Interviewer: The target is GTP cyclohydrolase 1: MIDPEKIEQGVRLILEGIGEDALRPGLKETPRRIAELYRDLFRGLDPSLPRPLSLIEGEEFDEMIALAGVPFHSMCEHHFLPFFGKAHIAYIPKEGRMTGLSDLARMLDLYARRPQIQERLTSQLADRIVETLTPQGVMVVLEAEHLCLSMRGIKKPGVPIVTSAVRGIFRKNAKTRQEFLSLIRLDGPGR

The starting minibinder is: NEERKKDITKEDALEIALEIFQASSGPSMVLIVLSGLDPDRYWKVVLKRNPDGSIDYEMEFIG

Co-folded model of the target and the binder:
């Protein structure tokens, strides 16, 4: 559970450490505001949240199910700065084992709202689907901008970092990957 | 899981990277193709779309 008093104390120490007056009018409420913000930014760390991905069994269905262009944000654990972008998730069910589309979005939120690296976030999403649904395959693509890179001049702003994870039939079969990739362009900007 | 024990080959990683880049319209991309369960093992592929339509790429395995 997030401890707002510890967060406020930490923020005051950070302000002092950078040489600021934590009591000046522009900063005196900043520790409280950050503690409130962090409750939201890190709510994926709350163990009381329901685990996403409820297995739903039904008639056999083996067509691709995809969720494309879902915005997300996360916190890079290296420098504690945001990264953000779009998530694209697909799986092909086996034996009618499925989950709700809102559950996929909640799973993304659960794993993203914590200190992360983009590679791990991508892998965790794919693996959670594999563990819960035992599908024929999964493909997860995240595209994101990293403020820890853009603000430090390490790379040009606006060049996305893209991570992908492929499992099962998506790893083995290019046609299956191409089908998913064609779907994630259906309603994209610039159409 | 047998698939997760084996790293994705350079050839497969490039194939996946080109498929993803073709699905985008931007001039360049930094793409990470995860090799398996370990997020610290992956192919980093830097792709660039040239004015003549050709694609240049560089690849590096991390792990």
């Amino acid at each position: 559970m997030i401890d707002p008093e510890k967060i406020e104390q930490g923020v005051r120490l950070i302000l002092e450490g950078i040489g600021e007056d934590a009591l000046r009018p522009g900063l005196k409420e900043t520790p409280r505001r950050i503690a409130e913000l962090y409750r939201d930014l890190f709510r994926g760390l709350d163990p009381s949240l329901p685990r996403p991905l409820s297995l739903i069994e039904g008639e056999e269905f083996d067509e691709m199910i995809a969720l494309a262009g879902v915005p997300f944000h996360s916190m890079c654990e290296h420098h504690f700065l945001p990264f953000f972008g779009k998530a694209h998730i697909a799986y092909i069910p086996k034996e009618g084992r499925m989950t709700g589309l809102s559950d996929l979005a909640r799973m993304l939120d659960l794993y993203a709202r914590r200190p992360q690296i983009q590679e791990r976030l991508t892998s965790q999403l794919a693996d959670r689907i594999v563990e819960t649904l035992t599908p024929q395959g999964v493909m997860v693509v995240l595209e994101a901008e990293h403020l820890c890179l853009s603000m430090r001049g390490i790379k040009k702003p606006g060049v996305p970092i893209v991570t992908s994870a492929v499992r099962g039939i998506f790893r083995k079969n290019a046609k299956t990957r191409q089908e998913f990739l064609s779907l994630i362009r259906l309603d994209g900007p610039g159409r | 899981n047998e698939e997760r024990k084996k790293d994705i080959t350079k050839e497969d990683a490039l194939e996946i990277a080109l498929e993803i880049f073709q699905a985008s319209s931007g001039p360049s991309m930094v793409l990470i193709v995860l090799s398996g369960l370990d997020p610290d093992r992956y192919w980093k592929v830097v792709l660039k779309r040239n004015p003549d339509g050709s694609i240049d790429y560089e690849m590096e395995f991390i792990g």

Designer: All structures and binding changes here are computed predictions, not lab measurements.

Interviewer: In the binder's first helix, I20 rests against target M139 and L181. How does I20→M bind compared with our reference, the starting design?

Designer: It is predicted to bind more weakly. No reliable bound arrangement emerges, so contacts can't explain why. Perhaps branched isoleucine fits this hydrophobic patch better than flexible methionine.

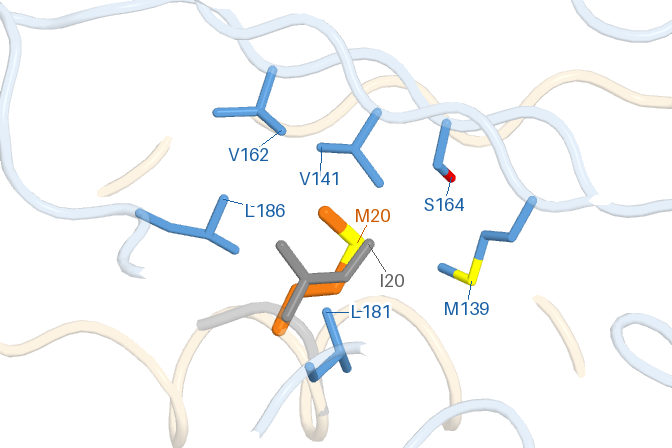
I20→M, with the old side chain gray, the new one orange, and target residues including M139 and L181 blue. Here and below, any dashes link polar atoms that lie close in one sampled model; a bond that most other predictions lack is treated as absent in the text.

Interviewer: On the same helix, I16 lies against target V166 and R177. Is I16→W likely to harm binding?

Designer: Yes, likely harmful, so I16 stays. Again the binder can't be placed with confidence, though tryptophan may simply be too bulky.

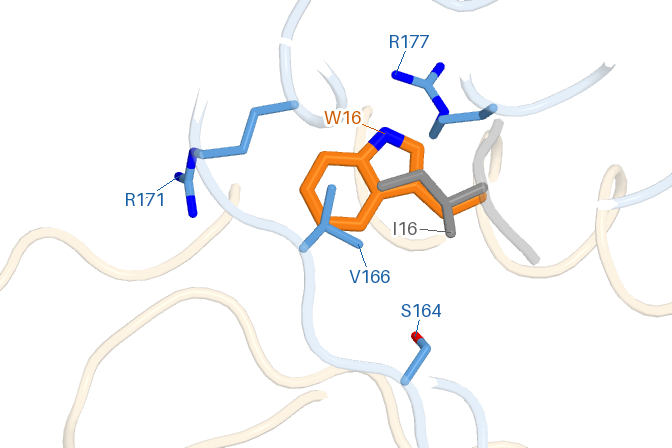
I16→W near target V166 and R177.

Interviewer: Binder loop residue G36 only grazes target S123 and R167. Would you expect G36→D to help engagement?

Designer: No, predicted engagement seems unaffected, and G36 stays. The aspartate meets target R167 and forms a salt bridge with R171, but binder E3 and L34 each give up a contact, which may cancel the gain.

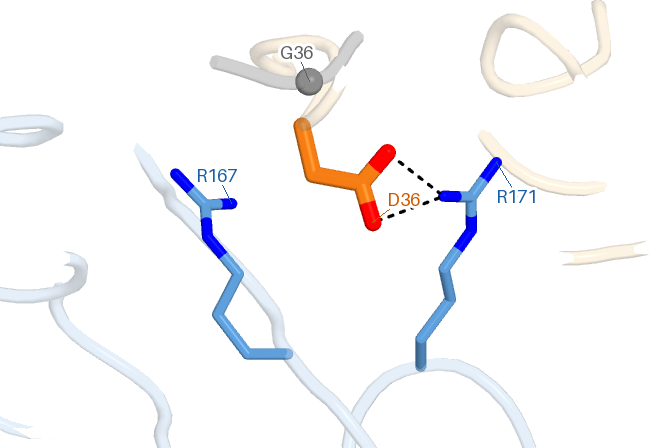
G36→D beside target R167 and R171.

Interviewer: Another binder loop glycine, G26, has no lasting contact with the target. Is G26→Y an upgrade?

Designer: Yes, it's a predicted upgrade and becomes the reference. The tyrosine lies against target P160, L186, D187 and G188, and hydrogen-bonds to E143 and the G188 backbone. Binder S24 and S25 also engage target L186. A ring with a polar tip probably anchors this loop by supplying both packing and hydrogen bonds.

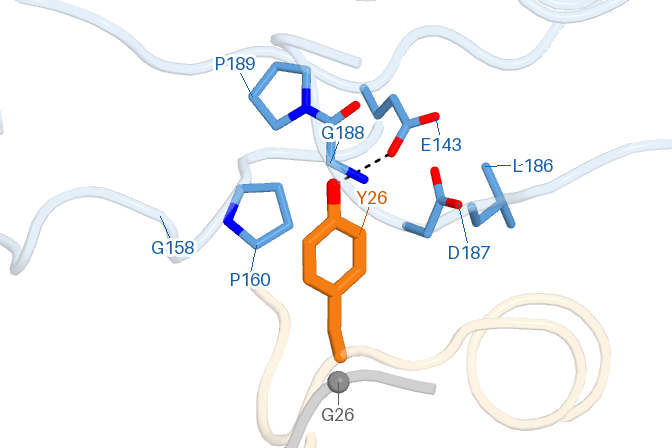
G26→Y among target E143, P160 and L186 to P189.

Interviewer: In this reference, R4, in the binder's N-terminal loop, just brushes target R171. Does R4→D weaken the interaction?

Designer: No, the modelled interaction tightens greatly, and D4 is carried forward. It sits against target R167 and hydrogen-bonds to the G168 backbone, while its own backbone bonds to R171. A short, acidic side chain plausibly suits these target arginines better than another positive charge.

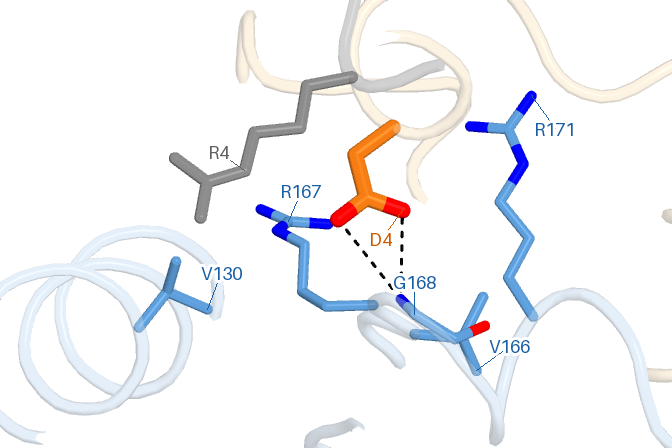
R4→D near target R167, G168 and R171.

Interviewer: The next step combines D4→T at that site with I8→W and I32→R. Binder loop residue I8 skims target V166 and R171. I32, in the binder's first strand, touches target E119 and T163 and pairs its backbone with V162 and S164. Does binding survive intact?

Designer: No, it is predicted to weaken, so the reference stands. T4 loses the bond to target G168, W8 presses on target V166 and R171, and R32 forms a salt bridge with target E119. Binder L34 also slips off target S123 and A165. The losses may outweigh the gains, but no single substitution can be blamed.

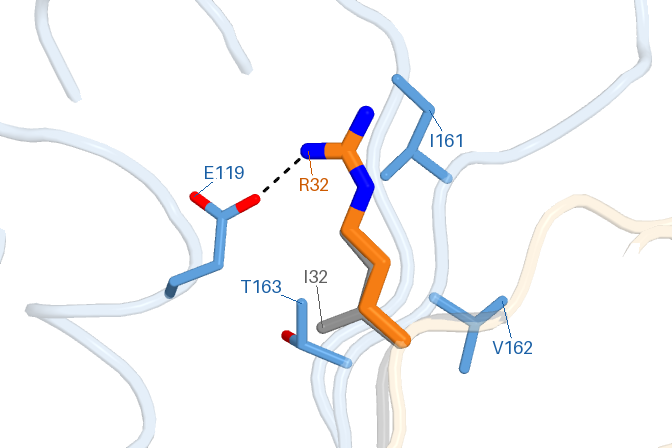
I32→R beside target E119, I161 and T163.

Interviewer: Now take E3→G, I8→M and L34→M. Binder E3 touches target K172 and bonds through its backbone to R171, and I8 makes only light contact. Strand residue L34 nestles among target E119, T122, S123, S164 and A165. How does this variant compare?

Designer: It is expected to bind more weakly than the reference. M8 gains packing against target R171, but G3 loses target K172, and M34 loses target T122 and S123. Binder L37 and P39 also let go of target S123. Loosening around position 34 is one possible cause.

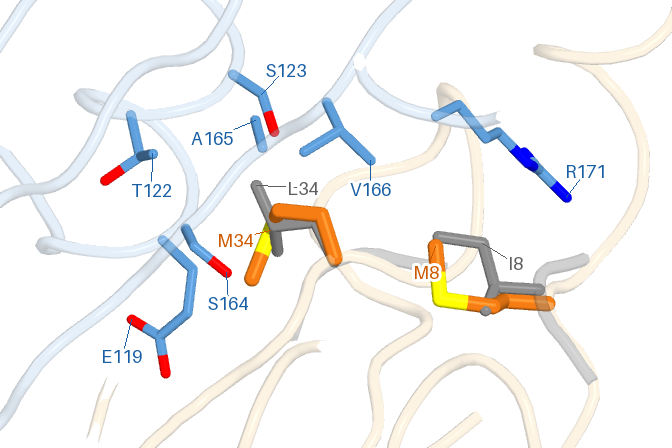
L34→M and I8→M with target E119, T122, S123 and R171.

Interviewer: Is L34→F alone, in that pocket between the target's helix and strand, likely to be harmful?

Designer: Yes, likely very harmful. Phenylalanine reaches the same target residues but loses leucine's backbone hydrogen bond with target S164, and binder L37 and P39 lose contacts with the target helix. The ring probably wedges the surfaces apart, and L34 stays.

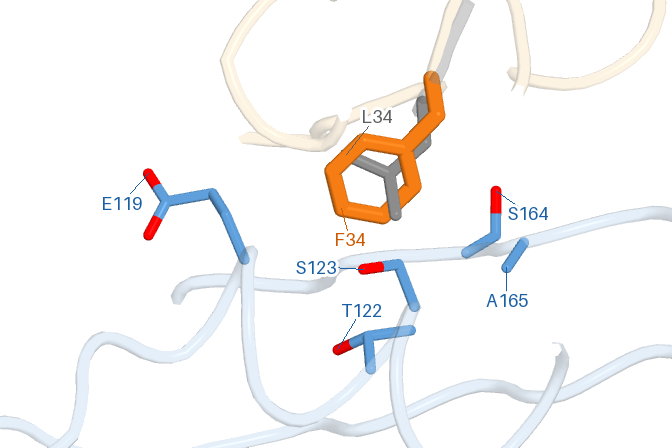
L34→F among target E119, T122, S123, S164 and A165.

Interviewer: Binder E15, on the helix, forms a salt bridge with target R177, while V33, beside the pocket-filling L34, scarcely reaches target S164. Would you expect E15→D, V33→N and L34→V to help?

Designer: No, together they are expected to hinder engagement, and they aren't kept. N33 gains a hydrogen bond to target S164, but D15 loses the salt bridge, and V34 packs only against target E119. Both shortened side chains may fall short of their partners.

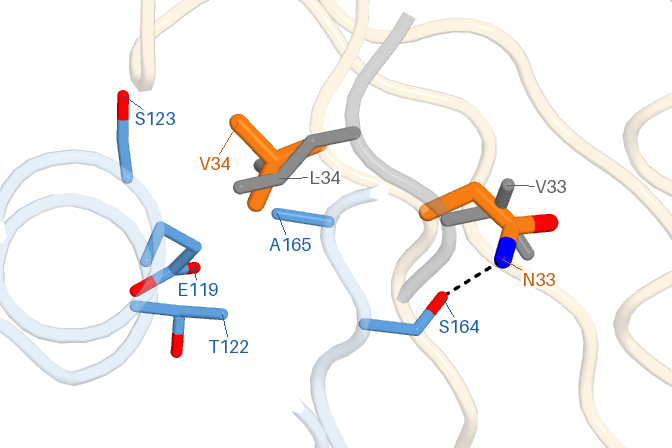
L34→V and V33→N near target E119, S123 and S164.

Interviewer: Binder helix residue A23 lightly touches target L181, and I32 and L34 lie along the target strand and against its helix residue E119. Is the combination of A23→G, I32→V and L34→G an upgrade?

Designer: No, it's a large predicted downgrade. G23 has no stable contact, V32 keeps isoleucine's partners, and G34 retains only its backbone bond to target S164. Emptying the pocket is a likely contributor, though glycines could also destabilize the binder's helix and strand.

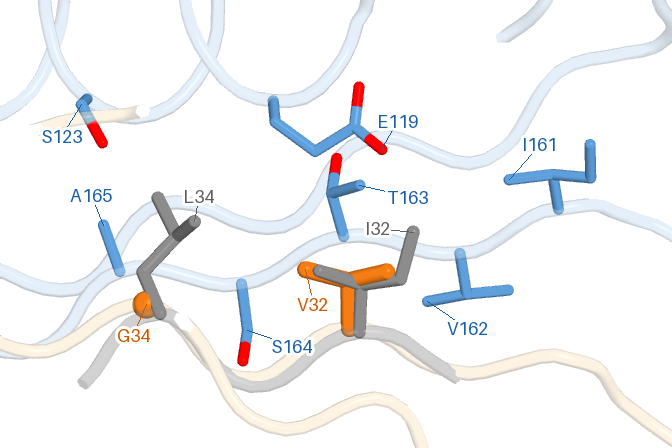
I32→V and L34→G with target E119, T163 and S164.

Interviewer: Consider I8→L, V30→I and I32→N. Binder I8 grazes target V166 and R171, strand residue V30 makes only backbone bonds to target P160 and V162, and I32 leans on target E119 and T163. Do these weaken the interaction?

Designer: No, the computed interaction tightens, and this becomes the reference. L8 remains marginal, I30 adds packing against target V159 and I161, and N32 hydrogen-bonds to target E119, with the strand pairing preserved. Added hydrophobic contact and a compact polar partner for the glutamate may both help, but this step can't separate them.

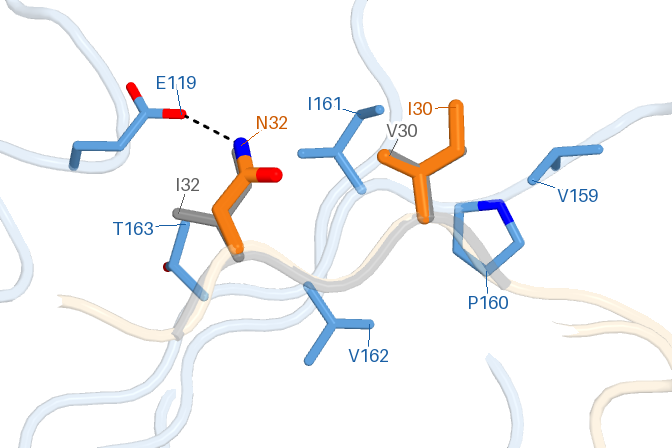
I32→N and V30→I beside target E119, V159 and I161.

Interviewer: The backbone of binder G36 now hydrogen-bonds to target R167. Does binding survive G36→A intact?

Designer: No, predicted binding weakens, so glycine stays. That bond disappears, binder L34 and L37 lose target S123, and L37 also leaves target R167. A side chain here may disturb the loop. The earlier aspartate had a salt bridge to compensate, which alanine can't offer.

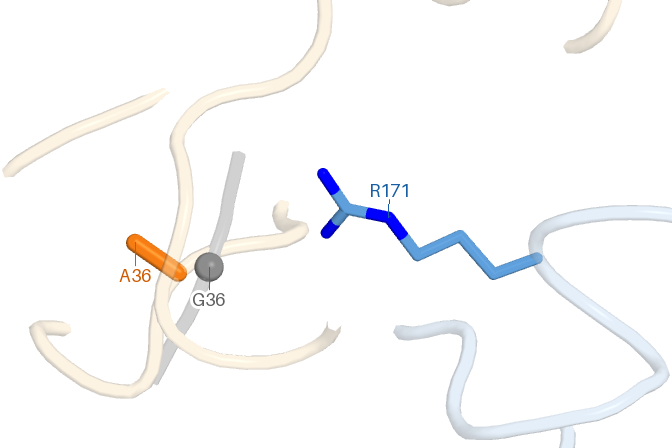
G36→A near target R171.

Interviewer: Binder E3 has a salt bridge with target K172, helix residue Q22 makes no persistent contact, and strand residue S28 skims target V159 and P160. How does a variant with E3→D, Q22→R and S28→E bind?

Designer: About as the reference does, by prediction, so it isn't adopted. D3 loses its salt bridge, R22 stays free, and E28 pairs with target K156 and touches V159. One charge pair may simply replace another.

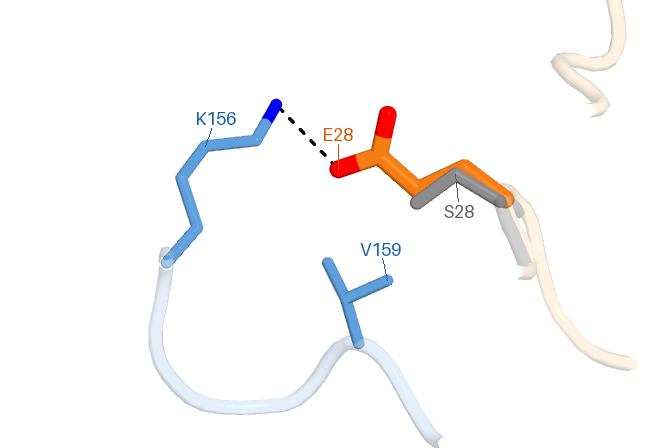
S28→E with target K156 and V159.

Interviewer: Binder D12 in the helix, P27 in a loop and M59 in the third strand all lack regular target contacts. Are D12→E, P27→K and M59→I likely to be harmful?

Designer: No, likely neutral, and the reference holds. E12 just reaches target R171 and the others remain unengaged, so these positions probably contribute little to the interface.

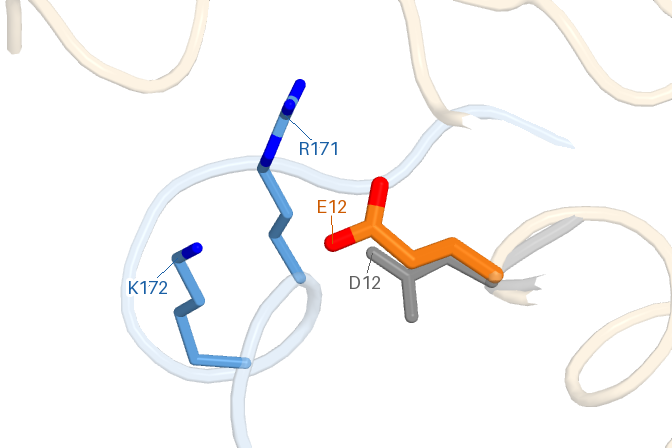
D12→E near target R171 and K172.

Interviewer: Binder I30 rests on target V159 and I161. Would you expect I30→T to help?

Designer: No, modelled engagement seems unchanged, and I30 stays. Threonine gives up that packing and the backbone bond to target P160, but hydrogen-bonds to target K155, perhaps an even trade.

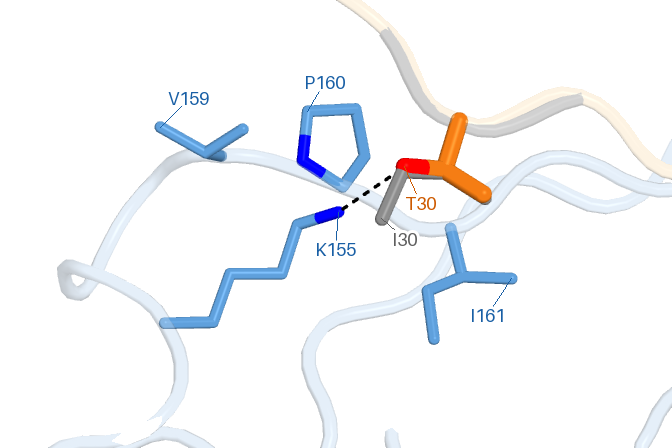
I30→T among target K155, V159, P160 and I161.

Interviewer: E3→L replaces the binder's salt-bridge partner for target K172. Is it an upgrade?

Designer: No, it's a predicted sideways move and isn't kept. Leucine retains the backbone bond to target R171 and lies along R171 and K172. Packing against their long side chains may make up for the lost charge pair.

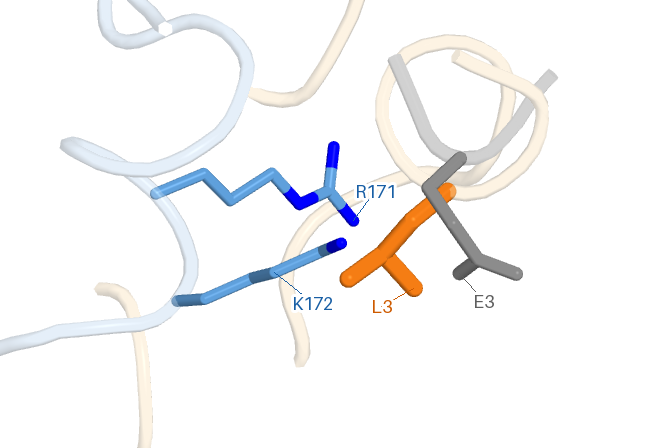
E3→L beside target R171 and K172.

Interviewer: Binder S28 makes only glancing contact with target V159 and P160. Does S28→D weaken the interaction?

Designer: No, the predicted interaction is essentially unaffected, and S28 stays. Aspartate is similarly peripheral, which probably explains the tolerance, although binder I30 loses its packing against target V159.

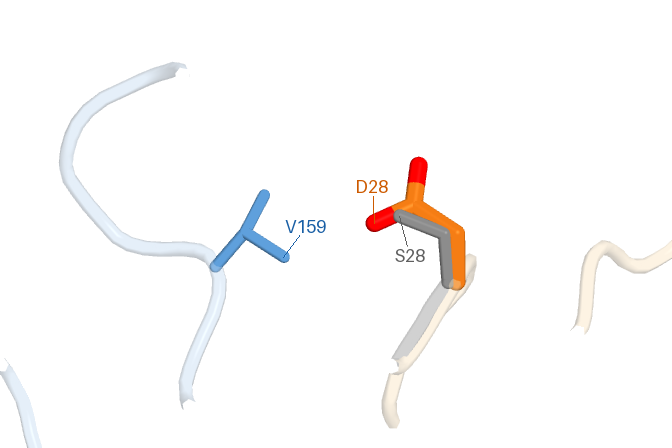
S28→D near target V159.

Interviewer: Binder D4 holds target R167 and G168, the loop backbone at K6 bonds to target R171, and I16 sits against target V166 and R177. Does binding survive D4→W, K6→E and I16→D intact?

Designer: No, it is predicted to weaken sharply. W4 still touches target R167 but loses the G168 bond, and E6 keeps its backbone bond. D16 exchanges its packing for a hydrogen bond to target S164. Putting a charge in a hydrophobic site is plausibly costly, though its share isn't isolated.

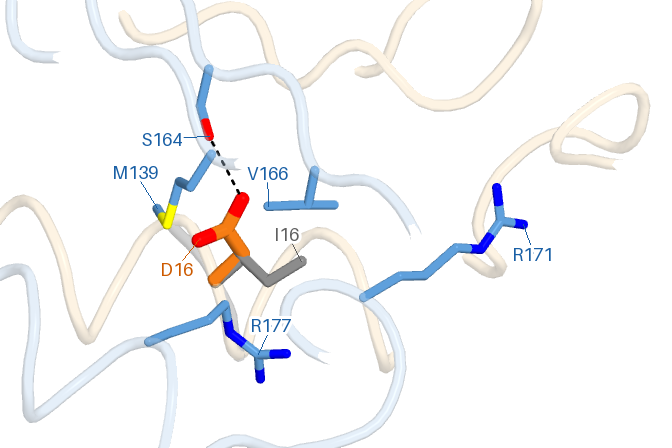
I16→D among target S164, V166 and R177.

Interviewer: Which design ranks best overall?

Designer: The one carrying R4→D, I8→L, G26→Y, V30→I and I32→N, predicted to bind far better than the start: NEEDKKDLTKEDALEIALEIFQASSYPSMILNVLSGLDPDRYWKVVLKRNPDGSIDYEMEFIG

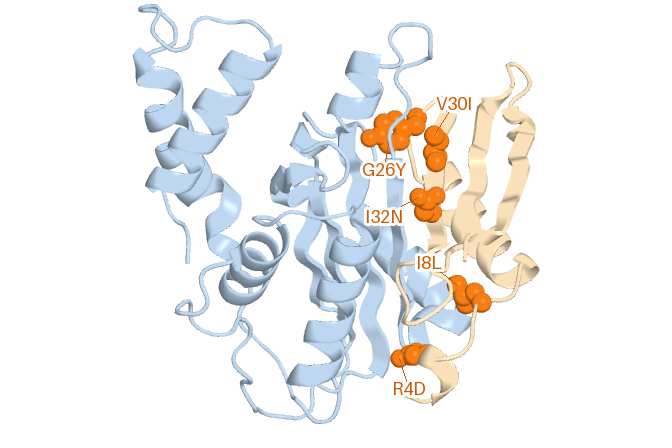
The whole final complex, with the target pale blue, the binder pale orange, and side chains that differ from the start as orange spheres.

Interviewer: What does this target want from a binder?

Designer: The predictions favor a binder strand paired with target P160, V162 and S164, with leucine at 34 filling the adjoining pocket. Phenylalanine there is strongly disfavored, and methionine, valine and glycine appear only in losing combinations. On the binder helix, isoleucines at 16 and 20 are favored for covering target V166, M139 and L181.

In the binder loops, they favor aspartate at 4 beside target R167 and G168, and tyrosine at 26 reaching target E143 and the loop around L186. Asparagine at 32, facing target E119, and isoleucine at 30 are supported as part of a combination, and threonine serves about equally at 30.

Binder positions 3, 12, 22, 27, 28 and 59 look more tolerant. The predictions argue against arginine at 4, bulk or probably charge at 16, methionine at 20 and alanine at 36, and suggest that a new salt bridge gains little when existing contacts are lost along the way.